Changes to a nanobody directed at a bacterial GTP cyclohydrolase

An aspartate on a helix of this bacterial GTP cyclohydrolase faced a cluster of polar and aromatic side chains on the starting nanobody. The site continued along the helical surface past a proline and took in a pair of arginines, one on a strand and one in a loop. All structures and outcomes here were computed, so each gain or loss of binding is a prediction rather than a measurement.

Target sequence: MFLVLTTYAKGMEEVDKFLPAHSAFLDKYYAQKKIIFSGRRNPRVGGAILFRVETEDEVKAILAEDPFRVNGITECEYYEIIPTKYDEEFAGFLPSRRRTLAVRKGGA

Starting nanobody: EVQLQASGGGLVQAGGSLRLSCAASRSLSDLYYSGWYRQAPGKQRELVASILDDGTTNYPDSVKGRFAISRDNAENTVYLQMNSLKPEDTAVYYCNTIAYGGGNFWGQGTQVTVSS

Predicted structure:
């Protein structure tokens, strides 16, 4: 599971210029069940996206399609999160971890 | 699903004013972002005004001080007041809204023509 924090590298004119296209990009990956949530940070300095994917390379490939990334609007920080405790209603969002090693369950 | 109906365009002389309306088919409280964009022939679509659900507005320098975006929650309508119009403001104007929970919606364009 990957959390991406974005920070705007351009002014709000440029952000809002591409915001509709960015929203459409997010909708595409929500439809593929690869994004759990996304939101605007307060104050408005950037955003956050929680990806349901197993590798950082996949996150980077997805974000290469983001109009904000394509147009230099955002700088991204990537954090792999291994959920060790979570609300029971969140359990359905957990990805199957896949590596060259076996996936483990049961540690909350 | 949100349907947007844009209206209020027309022909106006330089220095004149127009008010564009974008009527939404559901409550504006569901919409966290509204924007007006314009596209002149042979050009890319550009932002002219935006408003967030918290009332924060944003304008490019080309229209700042001349254009004002507003929301009317009772009428489910987003407005663009355009003052001191110039020939370079001639374009098709489009409204956009983005909903909480997803959904990115565009109205049909309304033509604004500013004669010198």
């Amino acid at each position: 599971m990957f959390l991406v924090l974005t920070t705007y590298a351009k002014g709000m004119e440029e952000v809002d210029k591409f915001l509709p296209a960015h929203s459409a990009f997010l909708d595409k990956y929500y439809a593929q069940k690869k994004i759990i949530f996304s939101g605007r940070r307060n104050p408005r300095v950037g955003g956050a996206i929680l990806f349901r994917v197993e590798t950082e390379d996949e996150v980077k490939a997805i974000l290469a399609e983001d109009p904000f990334r394509v147009n230099g609007i955002t700088e991204c920080e990537y954090y792999e999160i291994i959920p060790t405790k979570y609300d029971e209603e969140f359990a359905g969002f957990l990805p199957s971890r896949r590596r060259t090693l076996a996936v483990r369950k049961g540690g909350a | 699903e949100v349907q947007l109906q844009a209206s209020g365009g027309g022909l106006v002389q330089a220095g004149g004013s127009l008010r564009l309306s974008c009527a939404a088919s559901r409550s504006l409280s569901d919409l966290y972002y509204s924007g007006w964009y314009r596209q002149a022939p042979g050009k890319q679509r550009e932002l002219v005004a935006s408003i967030l659900d918290d009332g924060t507005t944003n304008y490019p320098d080309s229209v700042k001080g001349r254009f004002a975006i507003s929301r009317d929650n009772a009428e489910n309508t987003v407005y663009l007041q355009m003052n001191s119009l110039k020939p370079e403001d001639t374009a098709v104007y489009y409204c956009n809204t983005i909903a909480y929970g997803g959904g990115n919606f565009w109205g049909q364009g309304t033509q604004v023509t500013v004669s010198s």

Residues are numbered sequentially along each chain, without an antibody numbering scheme. The aspartate was target D16, the proline P20, and the arginines R40 and R44. Each mutant was compared with the parent sequence, meaning the best design up to that point. All changes were made in the nanobody.

The first mutant combined Y33V, N58K and N104Y. Y33 in CDR1 had rested against target D16 and L19. N58 in CDR2 had hydrogen-bonded to D16 and the backbone of target M12, and N104 in CDR3 to the backbone of P20. The combination was predicted to diminish binding greatly. The model could not place the nanobody reliably, and with so much altered, no single change could be blamed.

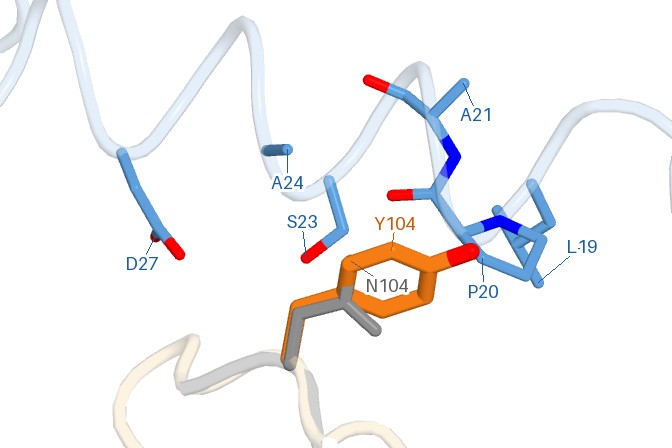
N104Y near target P20, S23 and D27, with the mutant laid onto the parent's pose (old side chain gray, new one orange, target residues blue). In every panel, a dashed line is a polar contact in that particular model; the text goes by what most predictions agree on, which may be fewer bonds.

S50K, D53W and I98Y came next. In CDR2, S50 had hydrogen-bonded to target D16 and D53 had formed a salt bridge with R40, while I98 in CDR3 lay against target L19 and S23. This mutant was far inferior by the score. No dependable pose emerged. Every replacement was bulkier, and tryptophan cannot form a salt bridge, so crowding or the lost charge may have been responsible.

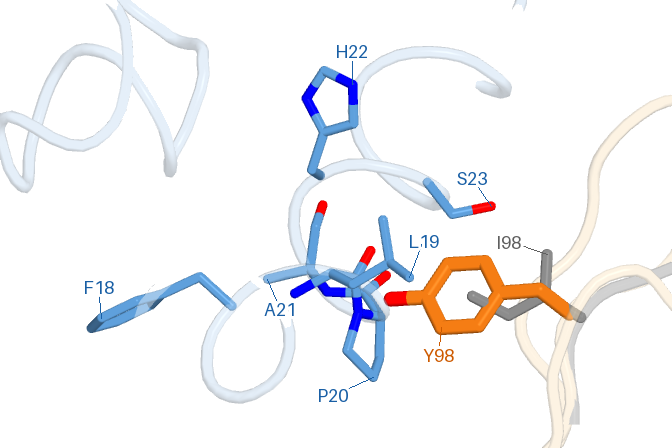
I98Y near target L19, P20 and S23, with the mutant laid onto the parent's pose.

N96L and I98S altered CDR3, where N96 had touched target P20 and I98 had covered L19 and S23. The pair was predicted to be very damaging. The complex was too uncertain to interpret, although a small polar serine would plausibly cover L19 less well than isoleucine.

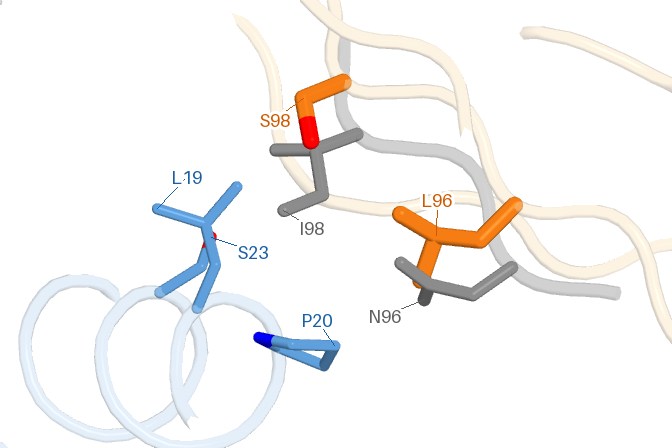
N96L and I98S beside target L19, P20 and S23.

S50T added a methyl group to the serine that hydrogen-bonded to target D16. By the model, the mutant was much less likely to bind. Yet T50 kept that bond, and nanobody Y33 gained one to the D16 backbone. The contacts did not explain the loss, though there may be little room for a branched side chain here.

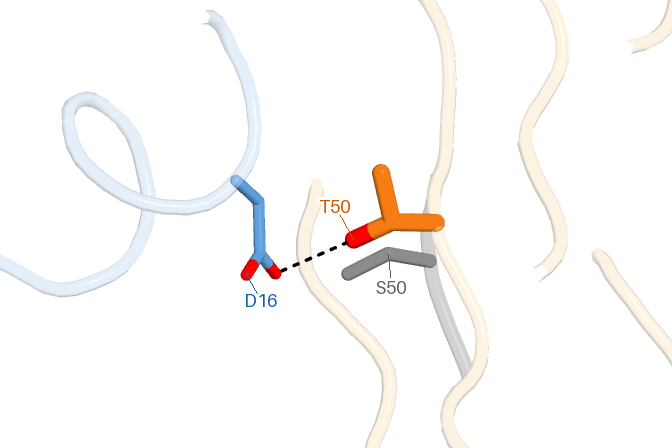
S50T beside target D16.

Another mutant carried L52V, N58R and N104S. L52 in CDR2 had leaned on target R40 and R44, N58 had bonded to M12 and D16, and N104 to P20. Together they were predicted to impair binding severely. With no trustworthy placement, the effects of shortening positions 52 and 104 and lengthening 58 could not be separated.

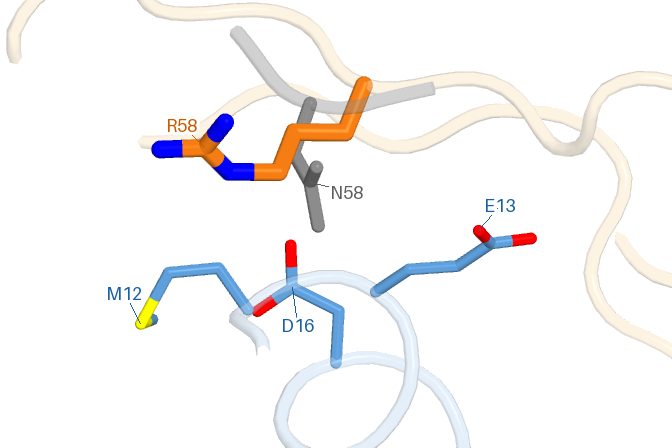
N58R beside target M12, E13 and D16.

N58S and N104Y replaced the asparagines that bonded to target M12 and D16 and to P20, respectively. The result was far inferior by the score. Again the pose was unresolved. Serine may be too short to bridge M12 and D16, but the tyrosine could also have been at fault.

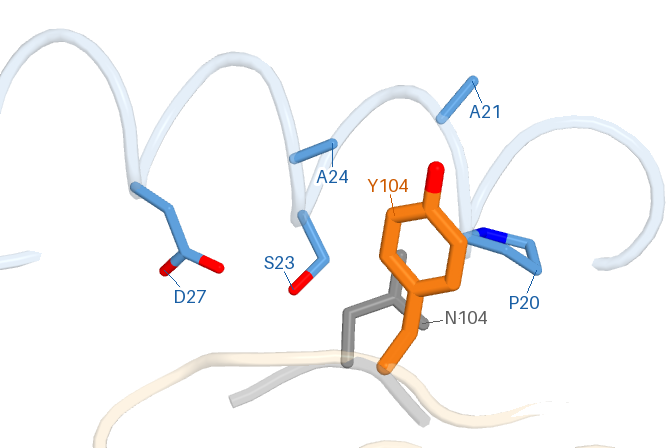
N104Y beside target P20, S23 and D27.

Y33F removed the hydroxyl from the ring against target D16 and L19, and N96M replaced the asparagine against P20. This pair was predicted to boost binding. Both new residues kept the old partners, and nanobody N104 gained a hydrogen bond to target S23. The ring apparently did not need its hydroxyl, though the mutant did not isolate either change. Both entered the parent sequence.

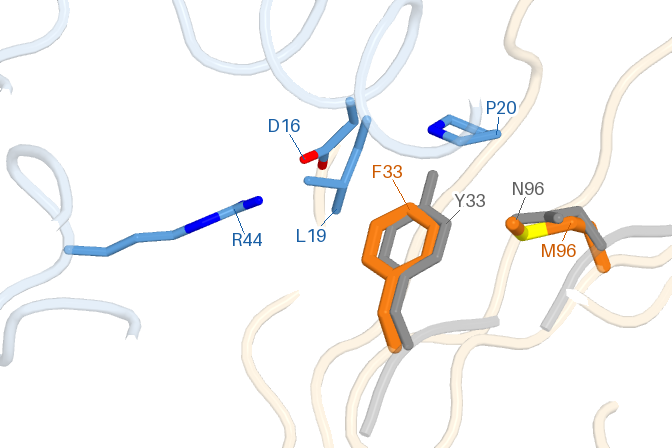
Y33F and N96M with target D16, L19, P20 and R44.

I98L, G102R and N104G were made together in CDR3. I98 had contacted target L19 and S23, G102 had only grazed D27, and N104 had bonded to P20 and S23. The set was predicted to be advantageous. L98 kept the isoleucine's partners, and R102 reached target Y30, although it came near the like charge of target K33. G104 gave up the asparagine's bonds and merely brushed D27. The new Y30 contact or a more pliable loop may have outweighed that loss. All three changes were carried forward.

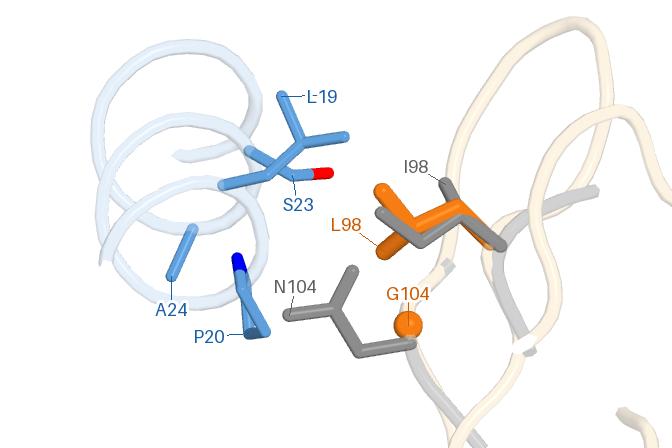
I98L and N104G with target L19, P20, S23 and A24.

R102Y exchanged the arginine lying against target Y30 and near K33 for an aromatic residue. It was predicted to diminish binding. Y102 found no lasting contact with the target, suggesting that the long, flexible arginine gained more from reaching Y30 than it lost by approaching K33.

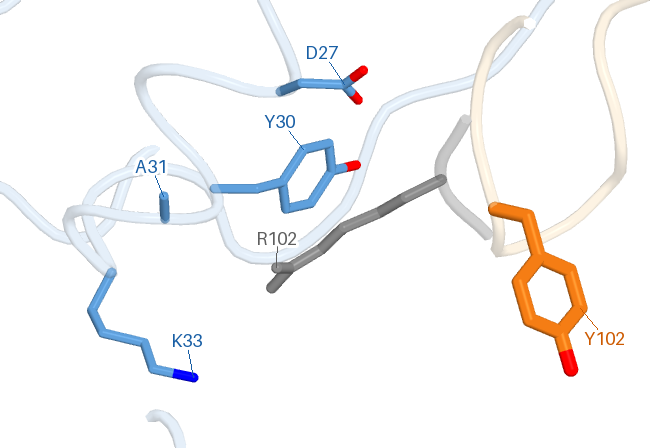
R102Y with target D27, Y30, A31 and K33.

D53E lengthened the acid paired with target R40 by one carbon. The model judged this mutant much less likely to bind. E53 scarcely reached R40, and nanobody L98 lost contact with target S23. Since the charge was unchanged, the salt bridge seemed to depend on the geometry of aspartate.

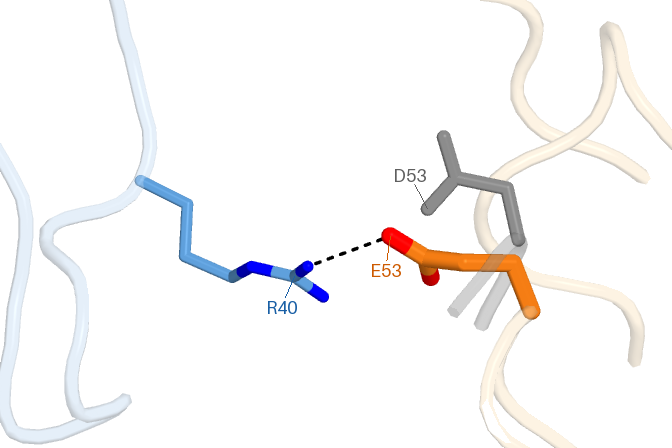
D53E beside target R40.

L52S and N58Q changed the leucine against target R40 and R44 and the asparagine bonded to M12 and D16. They were predicted to be highly damaging. S52 hydrogen-bonded to R44 but lost the leucine's packing, while Q58 touched M12 without its predecessor's hydrogen bonds. The nanobody shifted, separating its P60 from target E13 and its L98 from S23. The new polar contact apparently did not make up for these losses.

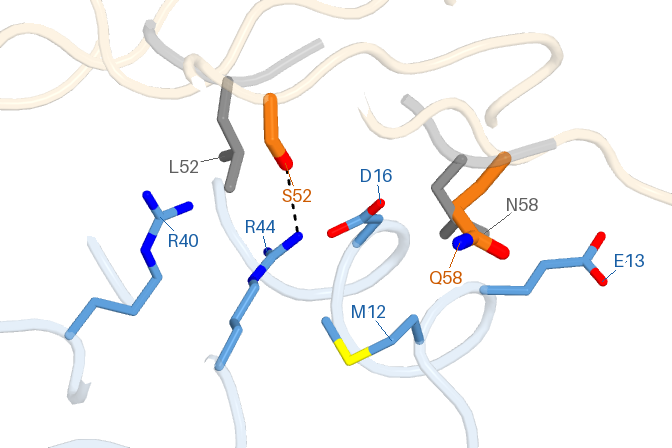
L52S and N58Q with target M12, E13, D16, R40 and R44.

D53K reversed the charge of the residue paired with target R40. It was predicted to impair binding sharply. The model found no convincing arrangement of the complex, consistent with a salt bridge giving way to repulsion between positive side chains.

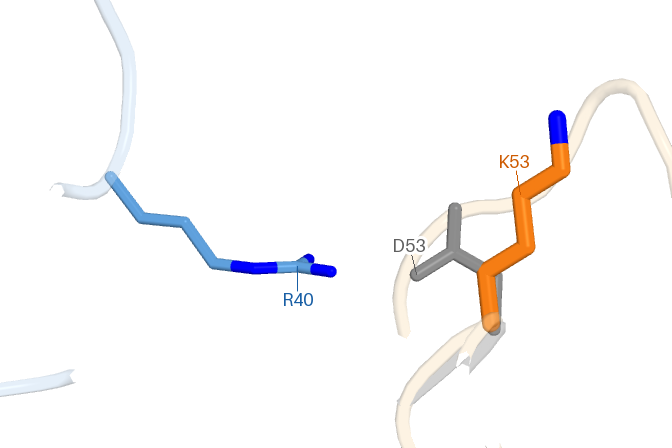
D53K near target R40, with the mutant laid onto the parent's pose.

M96N returned the methionine against target P20 to the original asparagine. This mutant was superior by the score. N96 still touched P20, and nanobody L98 now did so too, perhaps because the shorter neighbor left it room. This hinted that Y33F had supplied the earlier gain, although CDR3 had changed in the meantime. The parent sequence kept N96.

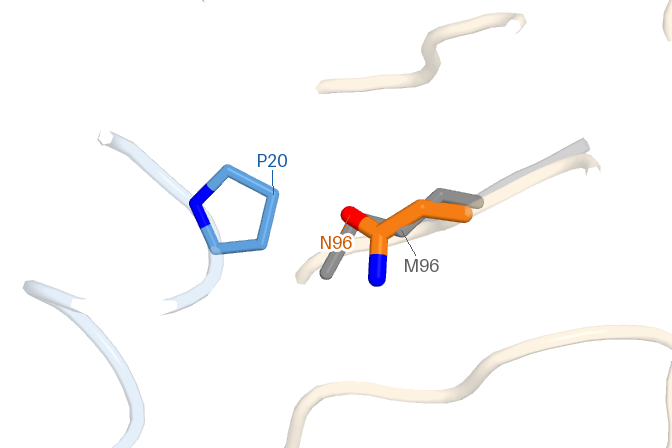
M96N beside target P20.

Y32L, N58R and L98Q followed. Y32 in CDR1 had only skimmed target S23 and R40, N58 had bonded to M12 and D16, and L98 had covered L19, P20 and S23. The mutant was less likely to bind, by the model. L32 remained marginal. R58 touched M12 but lost the hydrogen bonds and approached the positive target R44, while Q98 traded its packing for a hydrogen bond to S23. Nanobody L52 also left R40, and the backbone of nanobody G103 lost a hydrogen bond that the parent made to D27. Any of these could have contributed.

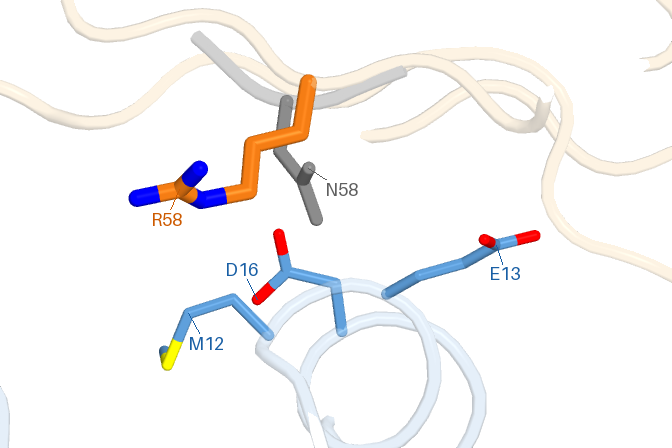
N58R with target M12, E13 and D16.

Y32E and F33N replaced both CDR1 rings, the first loosely near target S23 and R40 and the second against D16 and L19. The pair was predicted to diminish binding. E32 formed a salt bridge with R40, but N33 retained only L19, and nanobody L98 lost P20. Losing the ring over D16 may have cost more than the added charge pair returned.

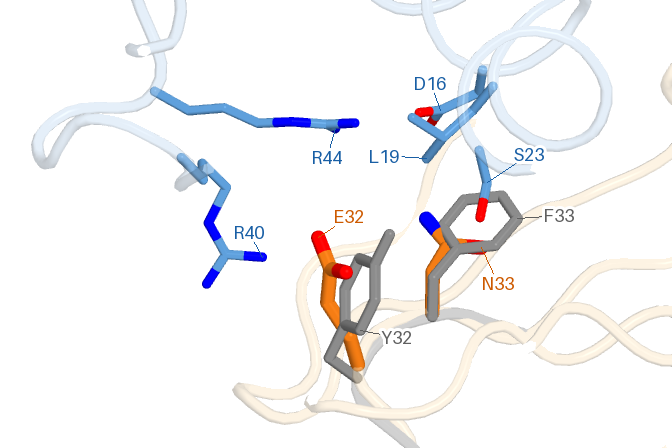
Y32E and F33N with target D16, L19, S23, R40 and R44.

F33H, L52F and R102E altered residues that had contacted target D16 and L19, R40 and R44, and Y30, respectively. The outcome was far inferior by the score. F52 added L19 to its partners, but H33 lost D16, and E102 left Y30 for a faint contact with the similarly acidic D27. Nanobody L98 lost P20, and G103 its bond to D27. The losses in CDR1 and CDR3 probably outweighed any extra packing at 52.

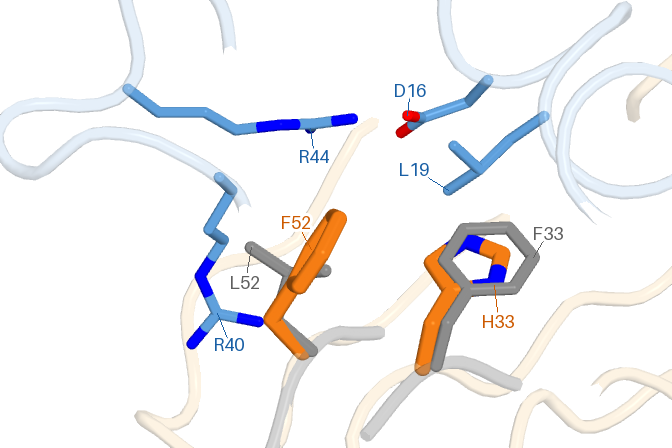
F33H and L52F with target D16, L19, R40 and R44.

Y32N, F33L and G104V changed the tyrosine loosely near target S23 and R40, the ring against D16 and L19, and the glycine brushing D27. A large drop in binding was predicted. The pose could not be established. Leucine may not replace a flat ring, or valine may restrict the loop, but neither idea was tested alone.

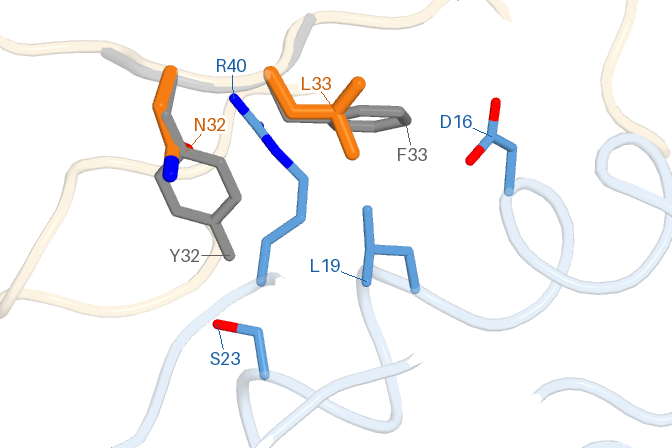
Y32N and F33L near target D16, L19, S23 and R40, with the mutant laid onto the parent's pose.

The best design overall was the M96N mutant, which differed from the start by Y33F, I98L, G102R and N104G. It was far superior to the start by the score, and its interface was modelled with confidence.

Final nanobody: EVQLQASGGGLVQAGGSLRLSCAASRSLSDLYFSGWYRQAPGKQRELVASILDDGTTNYPDSVKGRFAISRDNAENTVYLQMNSLKPEDTAVYYCNTLAYGRGGFWGQGTQVTVSS

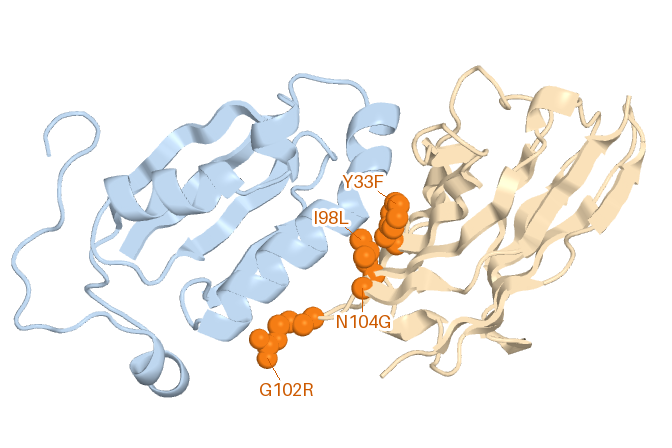
The final complex, with the target in pale blue, the nanobody in pale orange and side chains that differ from the start as orange spheres.

The predictions favored short polar partners for target D16, namely nanobody S50 and N58, with N58 also bonding to the M12 backbone. Even threonine at 50 was poorly tolerated, and every mutant that replaced N58 fared worse, though always alongside other changes. Target R40 favored aspartate at 53 over either glutamate or lysine, with L52 against R40 and R44. Framework Y37, L47, P60 and W106 contacted the target between E13 and P20 but were never varied.

Along the helix, the model favored phenylalanine at 33 over D16 and L19, and leucine at 98 over L19, P20 and S23, with asparagine rather than methionine at 96. The rest of CDR3 did best with arginine at 102 against Y30, a backbone hydrogen bond from G103 to D27, and glycine at 104. The predictions argued against lengthening the side chains at 50 and 53, and against trading hydrophobic packing at 33, 52 or 98 for new polar contacts, although those trades were tried only in combination.